# Minibinder design against the ribosomal processing cysteine protease Prp

The binder covers a helical surface of Prp from Eubacteriales, where alanines and larger nonpolar side chains lie among tyrosines and a few polar or charged residues. All binding outcomes here are judged from predicted structures, so both are computed rather than measured.

Target sequence: MSIWLEDEIIVGFEIKGHAGYADKGYDIICSAVSAISYTAVGYFENKYNPEGKMDKISYIESDGYMKFTRPISTNSKEIIKDNAVLEAMVLGFKQVEYSYGSKFVRVKEEEV

Starting binder, 63 residues: MSKEEQLKLAKEKLKEAKKSSPGGIVEVYMDVTELISETDDEEVIAELLNEARKFVEEAKKNN

Predicted structure:
């Protein structure tokens, strides 16, 4: 998976490569990664797209794939919370990687 | 909720995750996200992240 940064700020992420995996241990770990990502995405969707409008959705998903692009905020207090939610998400991904090994989950941070 | 109560809750949740399966890790980060969303106190947010960082560092040492 890739975490996208701009000036050390998380601006999005991409998860790929775990669709259709049937290994018993891998399914549980992939499910954990997906749940952490949905927690963060849900926070942004509830905050910036509470009406559920299709043209304002911050994410795209398909089999074994998710891409998230961070919504833009003009409120400095909300930006602090948004940054913190994304940092917590990345810490969760790293926790899974360190606990279960990089063969299951690899987190890459990339400057854009 | 008071600042001290929010921090105490976060520390307890992170402590639980030390024992955890993948589902336990998910639960912790779901709870941390909810706590961040419910507070306007930047110091509480910073402490929550600091505790989460300590938790990750502990996992890193075990691998």
């Amino acid at each position: 998976m890739s975490i996208w940064l701009e000036d050390e700020i998380i601006v999005g992420f991409e998860i790929k490569g775990h669709a259709g995996y049937a290994d018993k241990g891998y399914d549980i770990i992939c499910s954990a990664v997906s749940a952490i990502s949905y927690t963060a995405v849900g926070y942004f969707e509830n905050k910036y797209n509470p009406e559920g409008k299709m043209d304002k959705i911050s994410y795209i998903e398909s089999d074994g794939y998710m891409k998230f692009t961070r919504p833009i905020s003009t409120n400095s207090k909300e930006i602090i919370k948004d940054n913190a939610v994304l940092e917590a998400m990345v810490l969760g991904f790293k926790q899974v990687e360190y606990s279960y090994g990089s063969k299951f989950v690899r987190v890459k941070e990339e400057e854009v | 909720m008071s600042k001290e109560e929010q921090l105490k809750l976060a520390k307890e949740k992170l402590k639980e995750a030390k024992k955890s399966s993948p589902g336990g890790i998910v639960e912790v980060y779901m709870d941390v996200t909810e706590l961040i969303s419910e507070t306007d106190d930047e110091e509480v947010i910073a402490e929550l992240l600091n505790e989460a960082r300590k938790f990750v560092e502990e996992a890193k040492k075990n691998n």

The binder meets this surface mainly through helices 2 and 3. Every substitution is in the binder and is made on the current lead, initially the starting design.

## 1. S20N, Y29T, E34S

Binder loop residue S20 makes a backbone hydrogen bond to target Y100. In helix 2, Y29 lies against target A88, L91, G92 and Q95, while E34 has no lasting contact. The variant's affinity is estimated to be higher than the starting design's, and it becomes the current lead.

N20 keeps the backbone bond and adds a hydrogen bond to target Q95, T29 meets target I36, and S34 stays free. A smaller residue may fit better at 29, though no substitution is tested alone.

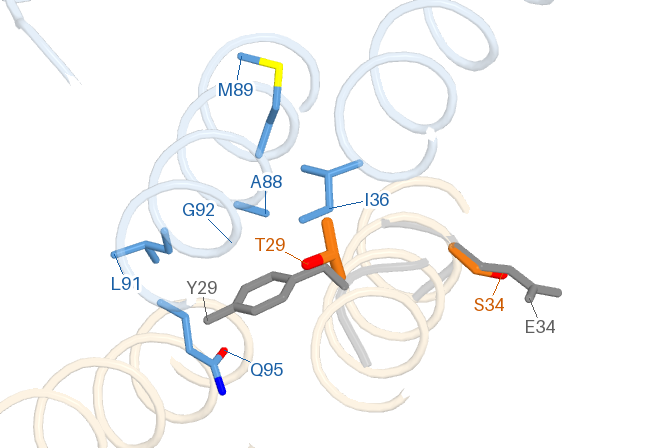
Y29T and E34S, with old side chains gray, new ones orange, and target residues including I36, A88, L91 and Q95 blue. Each close-up shows one of several predicted models, with close polar atoms joined by dashes; the text goes by what most predictions agree on, which may be fewer bonds.

## 2. K19T

Binder loop residue K19 has no stable contact with Prp. Following K19T, predicted binding is enhanced, and the substitution is kept.

T19 grazes target Q95 and binder F55 settles against it, while binder N20 loses both hydrogen bonds. A short, neutral side chain may suit this edge of the interface.

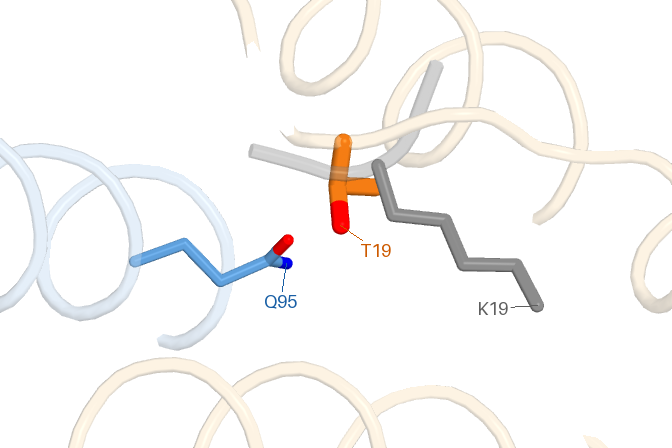
K19T beside target Q95.

## 3. R53Y

R53, in binder helix 3, forms a salt bridge with target E87 and rests on L91. When modeled, R53Y appears to leave binding essentially unaffected, and the current lead stands.

Y53 only brushes target L91, which suggests the salt bridge is dispensable.

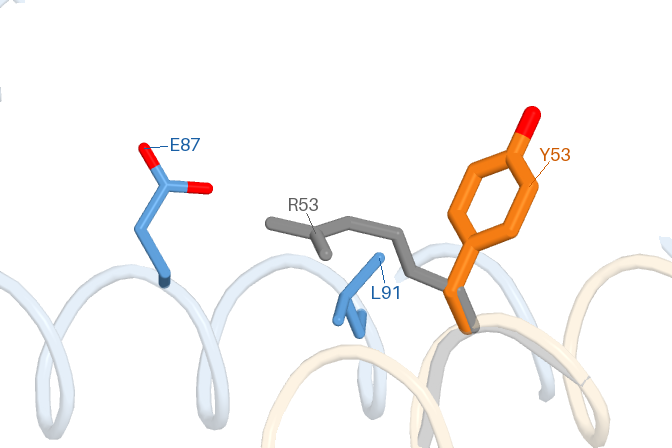
R53Y with target E87 and L91.

## 4. N20F

Binder loop residue N20 now has only marginal contact with target Y100. N20F gives a large predicted loss of affinity and is dropped.

F20 makes a backbone hydrogen bond to target Y100, while binder N63 leaves target S99. These small shifts do not explain so large a loss.

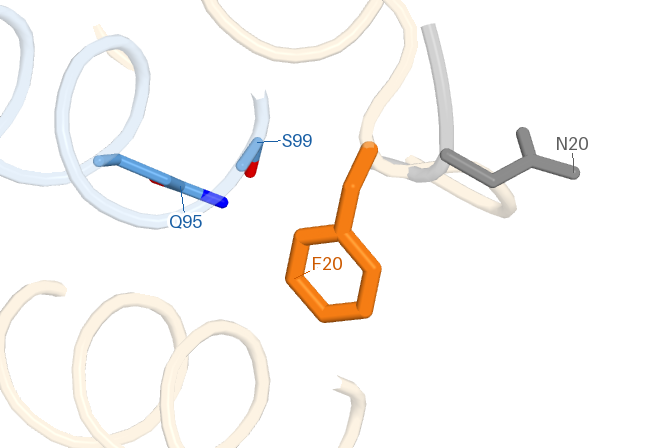
N20F near target Q95 and S99.

## 5. V28L, T33V, A52L

In binder helix 2, V28 has no regular partner and T33 sits against target T39 and V85. A52, in helix 3, scarcely reaches target L91 and Q95. Estimated affinity is higher than the current lead's, so all three carry forward.

L28 skims target Q95, V33 keeps the threonine's partners, and L52 presses against target A88 and L91. Fuller nonpolar packing is a plausible cause, but the credit cannot be divided.

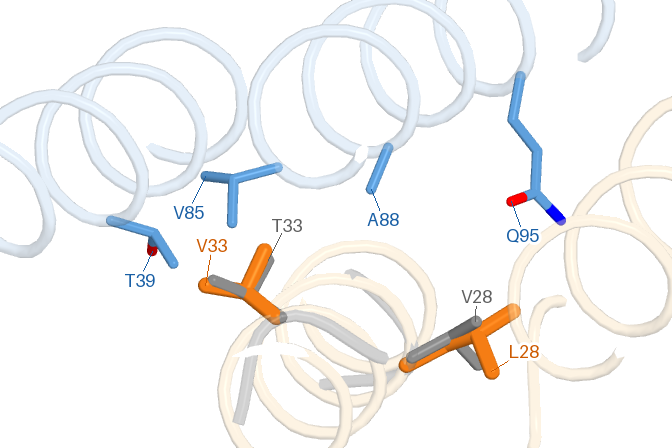
T33V and V28L with target T39, V85, A88 and Q95.

## 6. V26Q, E42P, F55M

Binder V26 rests on target A32 and A35. In helix 3, E42 touches target I80 and F55 grazes target Q95. Following these substitutions, predicted binding is reduced, and none is kept.

Q26 and M55 retain those contacts, but P42 loses its own. Either a polar amide against the alanines or a proline in the helix could be responsible.

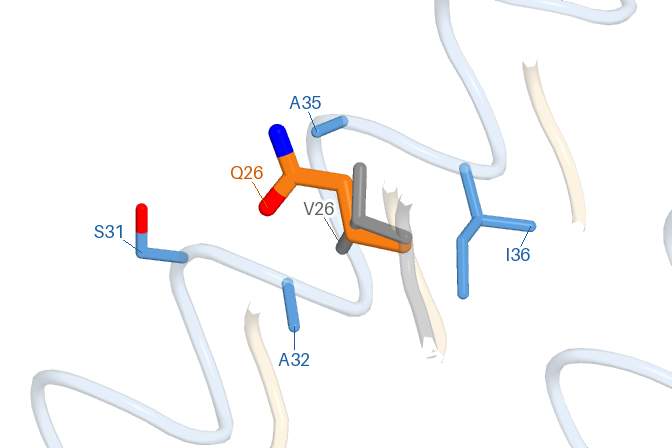
V26Q with target S31, A32, A35 and I36.

## 7. P22Y, I36Q, E42D

In binder helix 2, P22 lies against target I28 and Y100, and I36 against target A84. Binder E42 touches target I80. The modeled combination appears to impair binding severely and is discarded.

No reliable binding arrangement emerges, so new contacts cannot be read. Bulk at 22 or polarity at 36 may disturb the seating of helix 2.

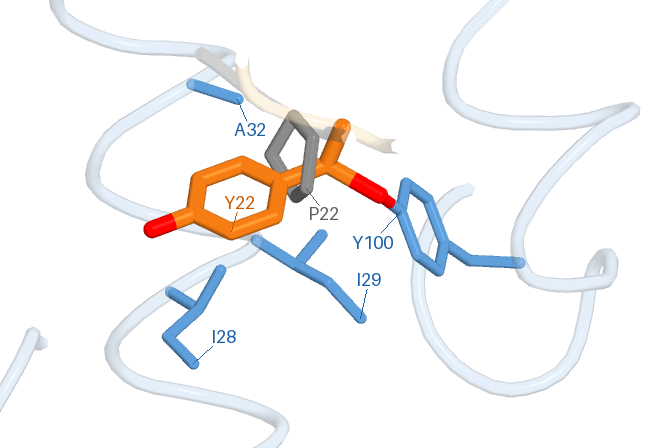
P22Y with target I28, I29, A32 and Y100.

## 8. P22D, V33T, E42A

Binder P22 contacts target I28 and Y100, V33 contacts target T39 and V85, and E42 contacts target I80. The variant brings a steep predicted loss of affinity and is set aside.

D22 hydrogen bonds to target S99 and Y100 but leaves I28, while T33 and A42 keep their partners. Binder I25, V26 and T29 lose target V96, A35 and I36, respectively. The new polar bonds apparently cannot replace nonpolar packing along helix 2.

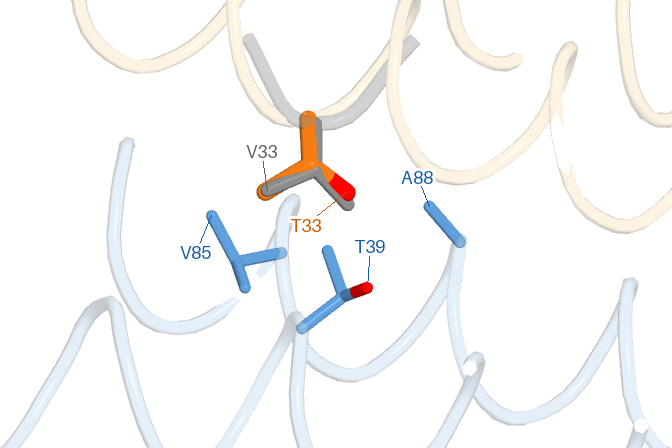
V33T with target T39, V85 and A88.

## 9. T19K

Binder T19 lightly touches target Q95, and this substitution restores the original lysine. Affinity is estimated to be far below the current lead's, so threonine stays.

K19 finds no lasting partner, binder L49 loses target A88, and binder N63 loses target S99. Together with variant 2, this suggests an indirect effect of the loop on how the helices sit.

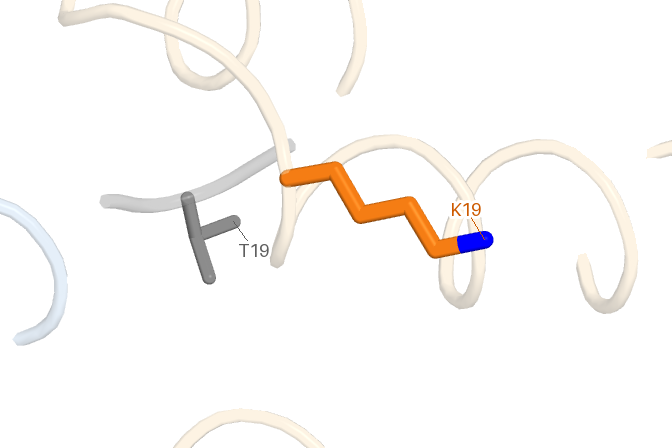
T19K, with the old binder laid onto the new pose and no target residue close enough to draw.

## 10. E42K

Binder E42 leans on target I80. Following E42K, predicted binding is about the same, and the current lead is retained.

K42 makes the same contact despite the reversed charge, so charge probably matters little here.

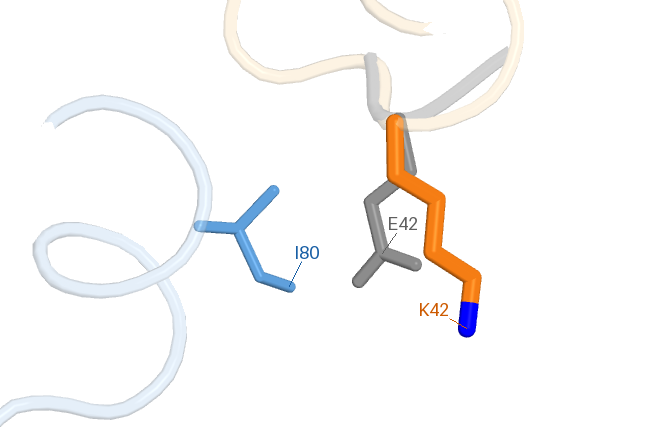
E42K beside target I80.

## 11. I36V, L52R, N63L

Binder I36 touches target A84, and L52 touches target A88 and L91. The binder's terminal N63 lies against target Y98 and S99 and hydrogen bonds to the Y98 backbone. Modeled together, the substitutions appear to weaken binding greatly and are dropped.

V36 contacts target K81 and A84, R52 trades target A88 for a hydrogen bond to Q95, and L63 keeps only its packing against target Y98. Placing a charge on a nonpolar patch and losing the terminal hydrogen bond are both plausible costs.

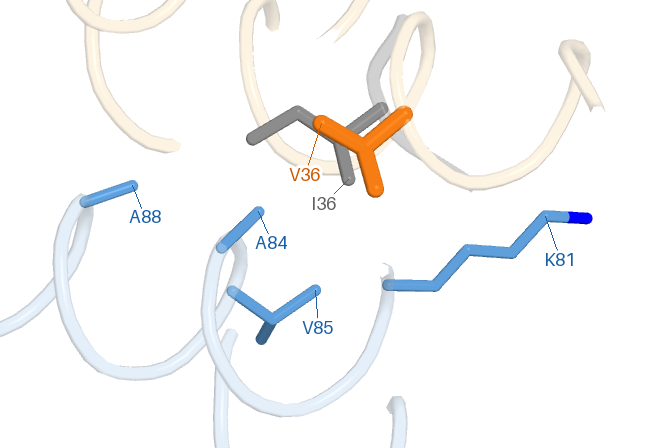
I36V with target K81, A84, V85 and A88.

## 12. E27L, I45E

E27, in binder helix 2, makes no persistent contact, and I45, in helix 3, just reaches target I80, K81 and A84. The pair yields a predicted affinity gain and becomes the current lead.

L27 remains free, while E45 lies along target K81 and forms a salt bridge with it. That lysine loses its bridge to binder D40 and switches its hydrogen bond from the backbone of binder S37 to that of I36. A better placed charge pair may explain the gain, although L27 could contribute.

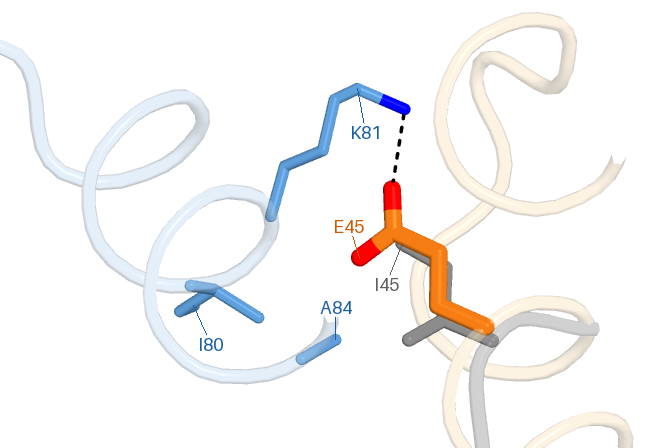
I45E with target I80, K81 and A84.

## 13. E45I, L49I, A59V

In binder helix 3, E45 pairs with target K81, L49 covers target A84, E87 and A88, and A59 skims target Q95, Y98 and S99. Estimated affinity is lower than that of the current lead, which stays.

I45 touches target I80 and K81 without a salt bridge, while I49 and V59 keep their predecessors' partners. The missing charge pair is a likely cause, consistent with variant 12, but it is not isolated.

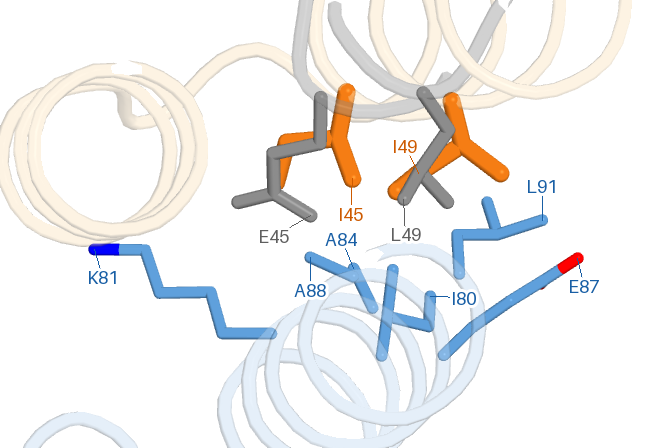
L49I and E45I with target residues including I80, K81, A84, E87 and A88.

## 14. P22N, L52Y

Binder P22 sits against target I28 and Y100, and L52 against target A88 and L91. Following both substitutions, predicted binding is sharply reduced, and neither is kept.

N22 loses the proline's partners and merely brushes target S99. Y52 keeps the leucine's and adds a hydrogen bond to the backbone of target G92. Lost packing at 22 may be the problem, though the ring at 52 could also crowd the interface.

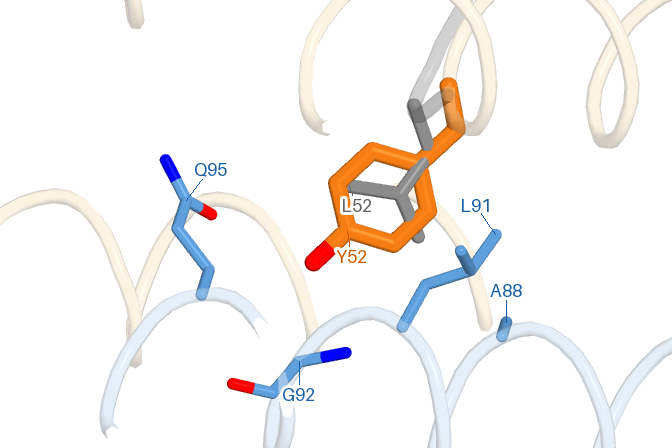
L52Y with target A88, L91, G92 and Q95.

## 15. L28I

Binder L28 makes only glancing contact with target Q95. In the model, L28I appears to impair binding greatly, so leucine remains.

The isoleucine has no stable contact, and the binder sits differently on Prp. Branching next to the backbone may disturb helix 2 or its packing within the binder.

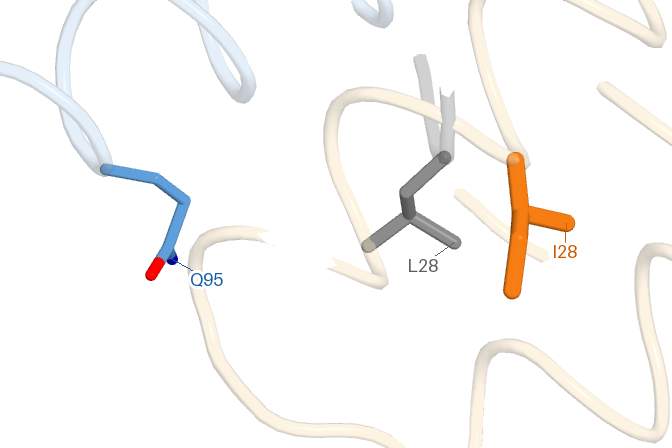
L28I near target Q95.

## 16. S37P, E45K, A59T

Binder S37, in helix 2, touches target Y43, E45 pairs with target K81, and A59 grazes target Q95, Y98 and S99. The result is a large predicted affinity loss, and the variant is discarded.

The binder cannot be placed with confidence. Proline may distort helix 2, and binder K45 may repel target K81.

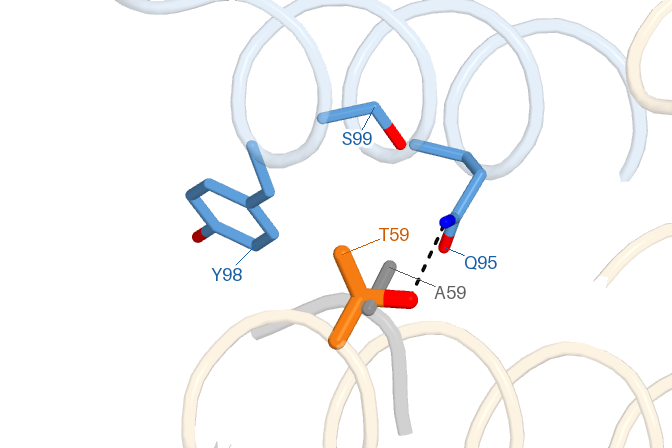
A59T with target Q95, Y98 and S99.

## 17. P22V, V33A

Binder P22 meets target I28 and Y100, while V33 meets target T39 and V85. The variant's affinity is estimated to be below the current lead's, and it is not adopted.

V22 leaves target I28 but reaches I29, A32, V96 and Y100, with a backbone hydrogen bond to the last. Binder A33 hardly reaches the valine's partners. Added contacts at 22 may not offset a gap at 33 or the loss of proline's rigidity.

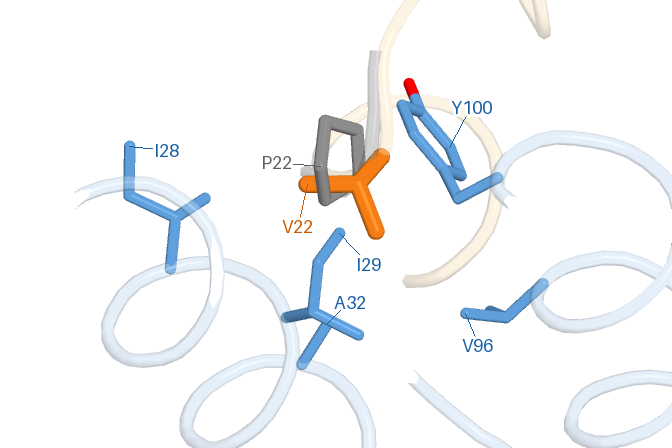
P22V with target I28, I29, A32, V96 and Y100.

## 18. S37H, F55W, K60Y

Binder S37 contacts target Y43, F55 brushes target Q95, and K60, in helix 3, lies along target Y98. Following these substitutions, predicted binding is much reduced, and the current lead stands.

H37 and Y60 keep the same partners, W55 engages target Q95 more fully, and binder N63 loses target S99. The contacts offer little explanation, though the larger rings may be hard to accommodate together.

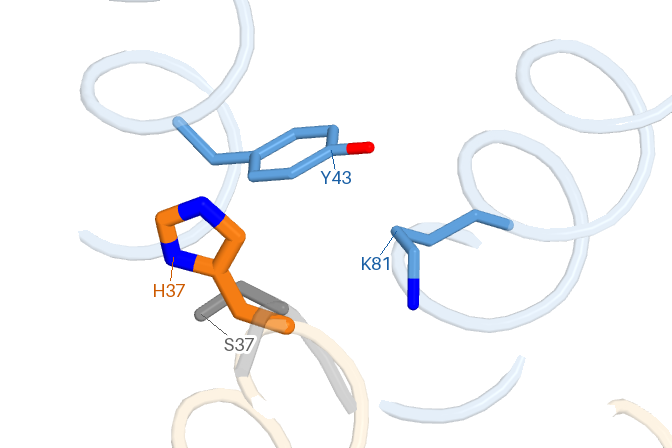
S37H with target Y43 and K81.

## 19. E42M

Binder E42 still rests on target I80. Modeling E42M appears to leave binding about unchanged, so glutamate stays.

M42 touches target I80 as glutamate and lysine do, suggesting that various long, flexible side chains serve equally well.

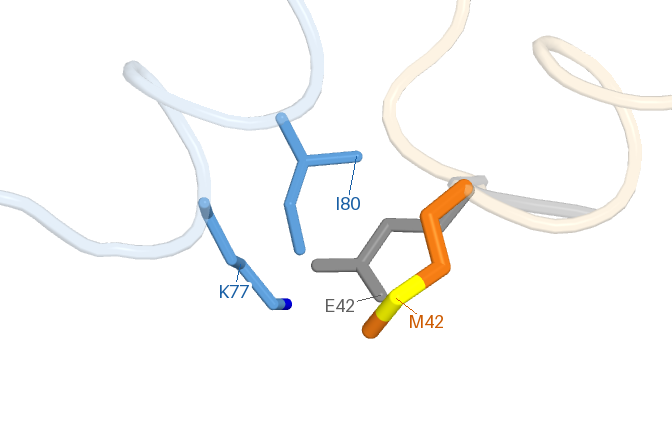
E42M with target K77 and I80.

## The final design

Variant 12 is the overall best, with a confidently modeled interface and far better predicted binding than the start. It carries K19T, S20N, E27L, V28L, Y29T, T33V, E34S, I45E and A52L.

Final sequence: MSKEEQLKLAKEKLKEAKTNSPGGIVLLTMDVVSLISETDDEEVEAELLNELRKFVEEAKKNN

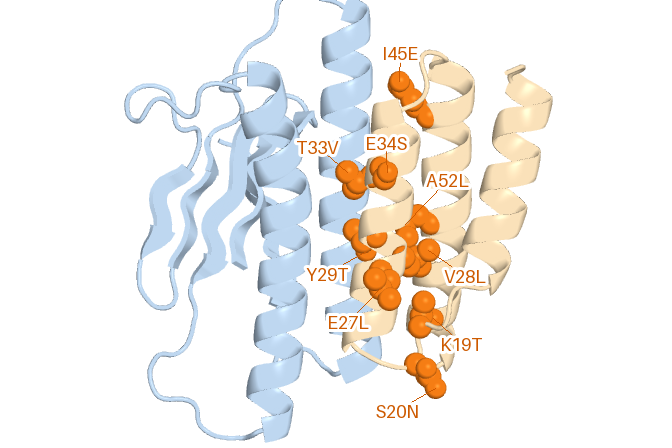
The final complex, with the target pale blue, the binder pale orange, and side chains that differ from the start as orange spheres.

## What Prp wants from a binder

The predictions favor compact, mostly nonpolar side chains along two helices. In helix 2, binder P22, I25, V26, T29, M30 and V33 cover the target from I28 and Y100 to T39 and V85. In helix 3, L49, L52 and V56 cover target A84, A88, L91 and Y98. At the edges, the favored designs pair binder E45 with target K81 and hydrogen bond binder N63 to the backbone of target Y98.

Single substitutions favor threonine over lysine at binder position 19, asparagine over phenylalanine at 20, and leucine over isoleucine at 28, despite little direct contact. Position 42 tolerates lysine or methionine, and 53 tolerates tyrosine.

On the less certain evidence of combined substitutions, the predictions disfavor replacing binder P22, making 33 smaller or polar, removing the negative charge at 45, putting arginine or tyrosine at 52, and introducing proline at 37 or 42.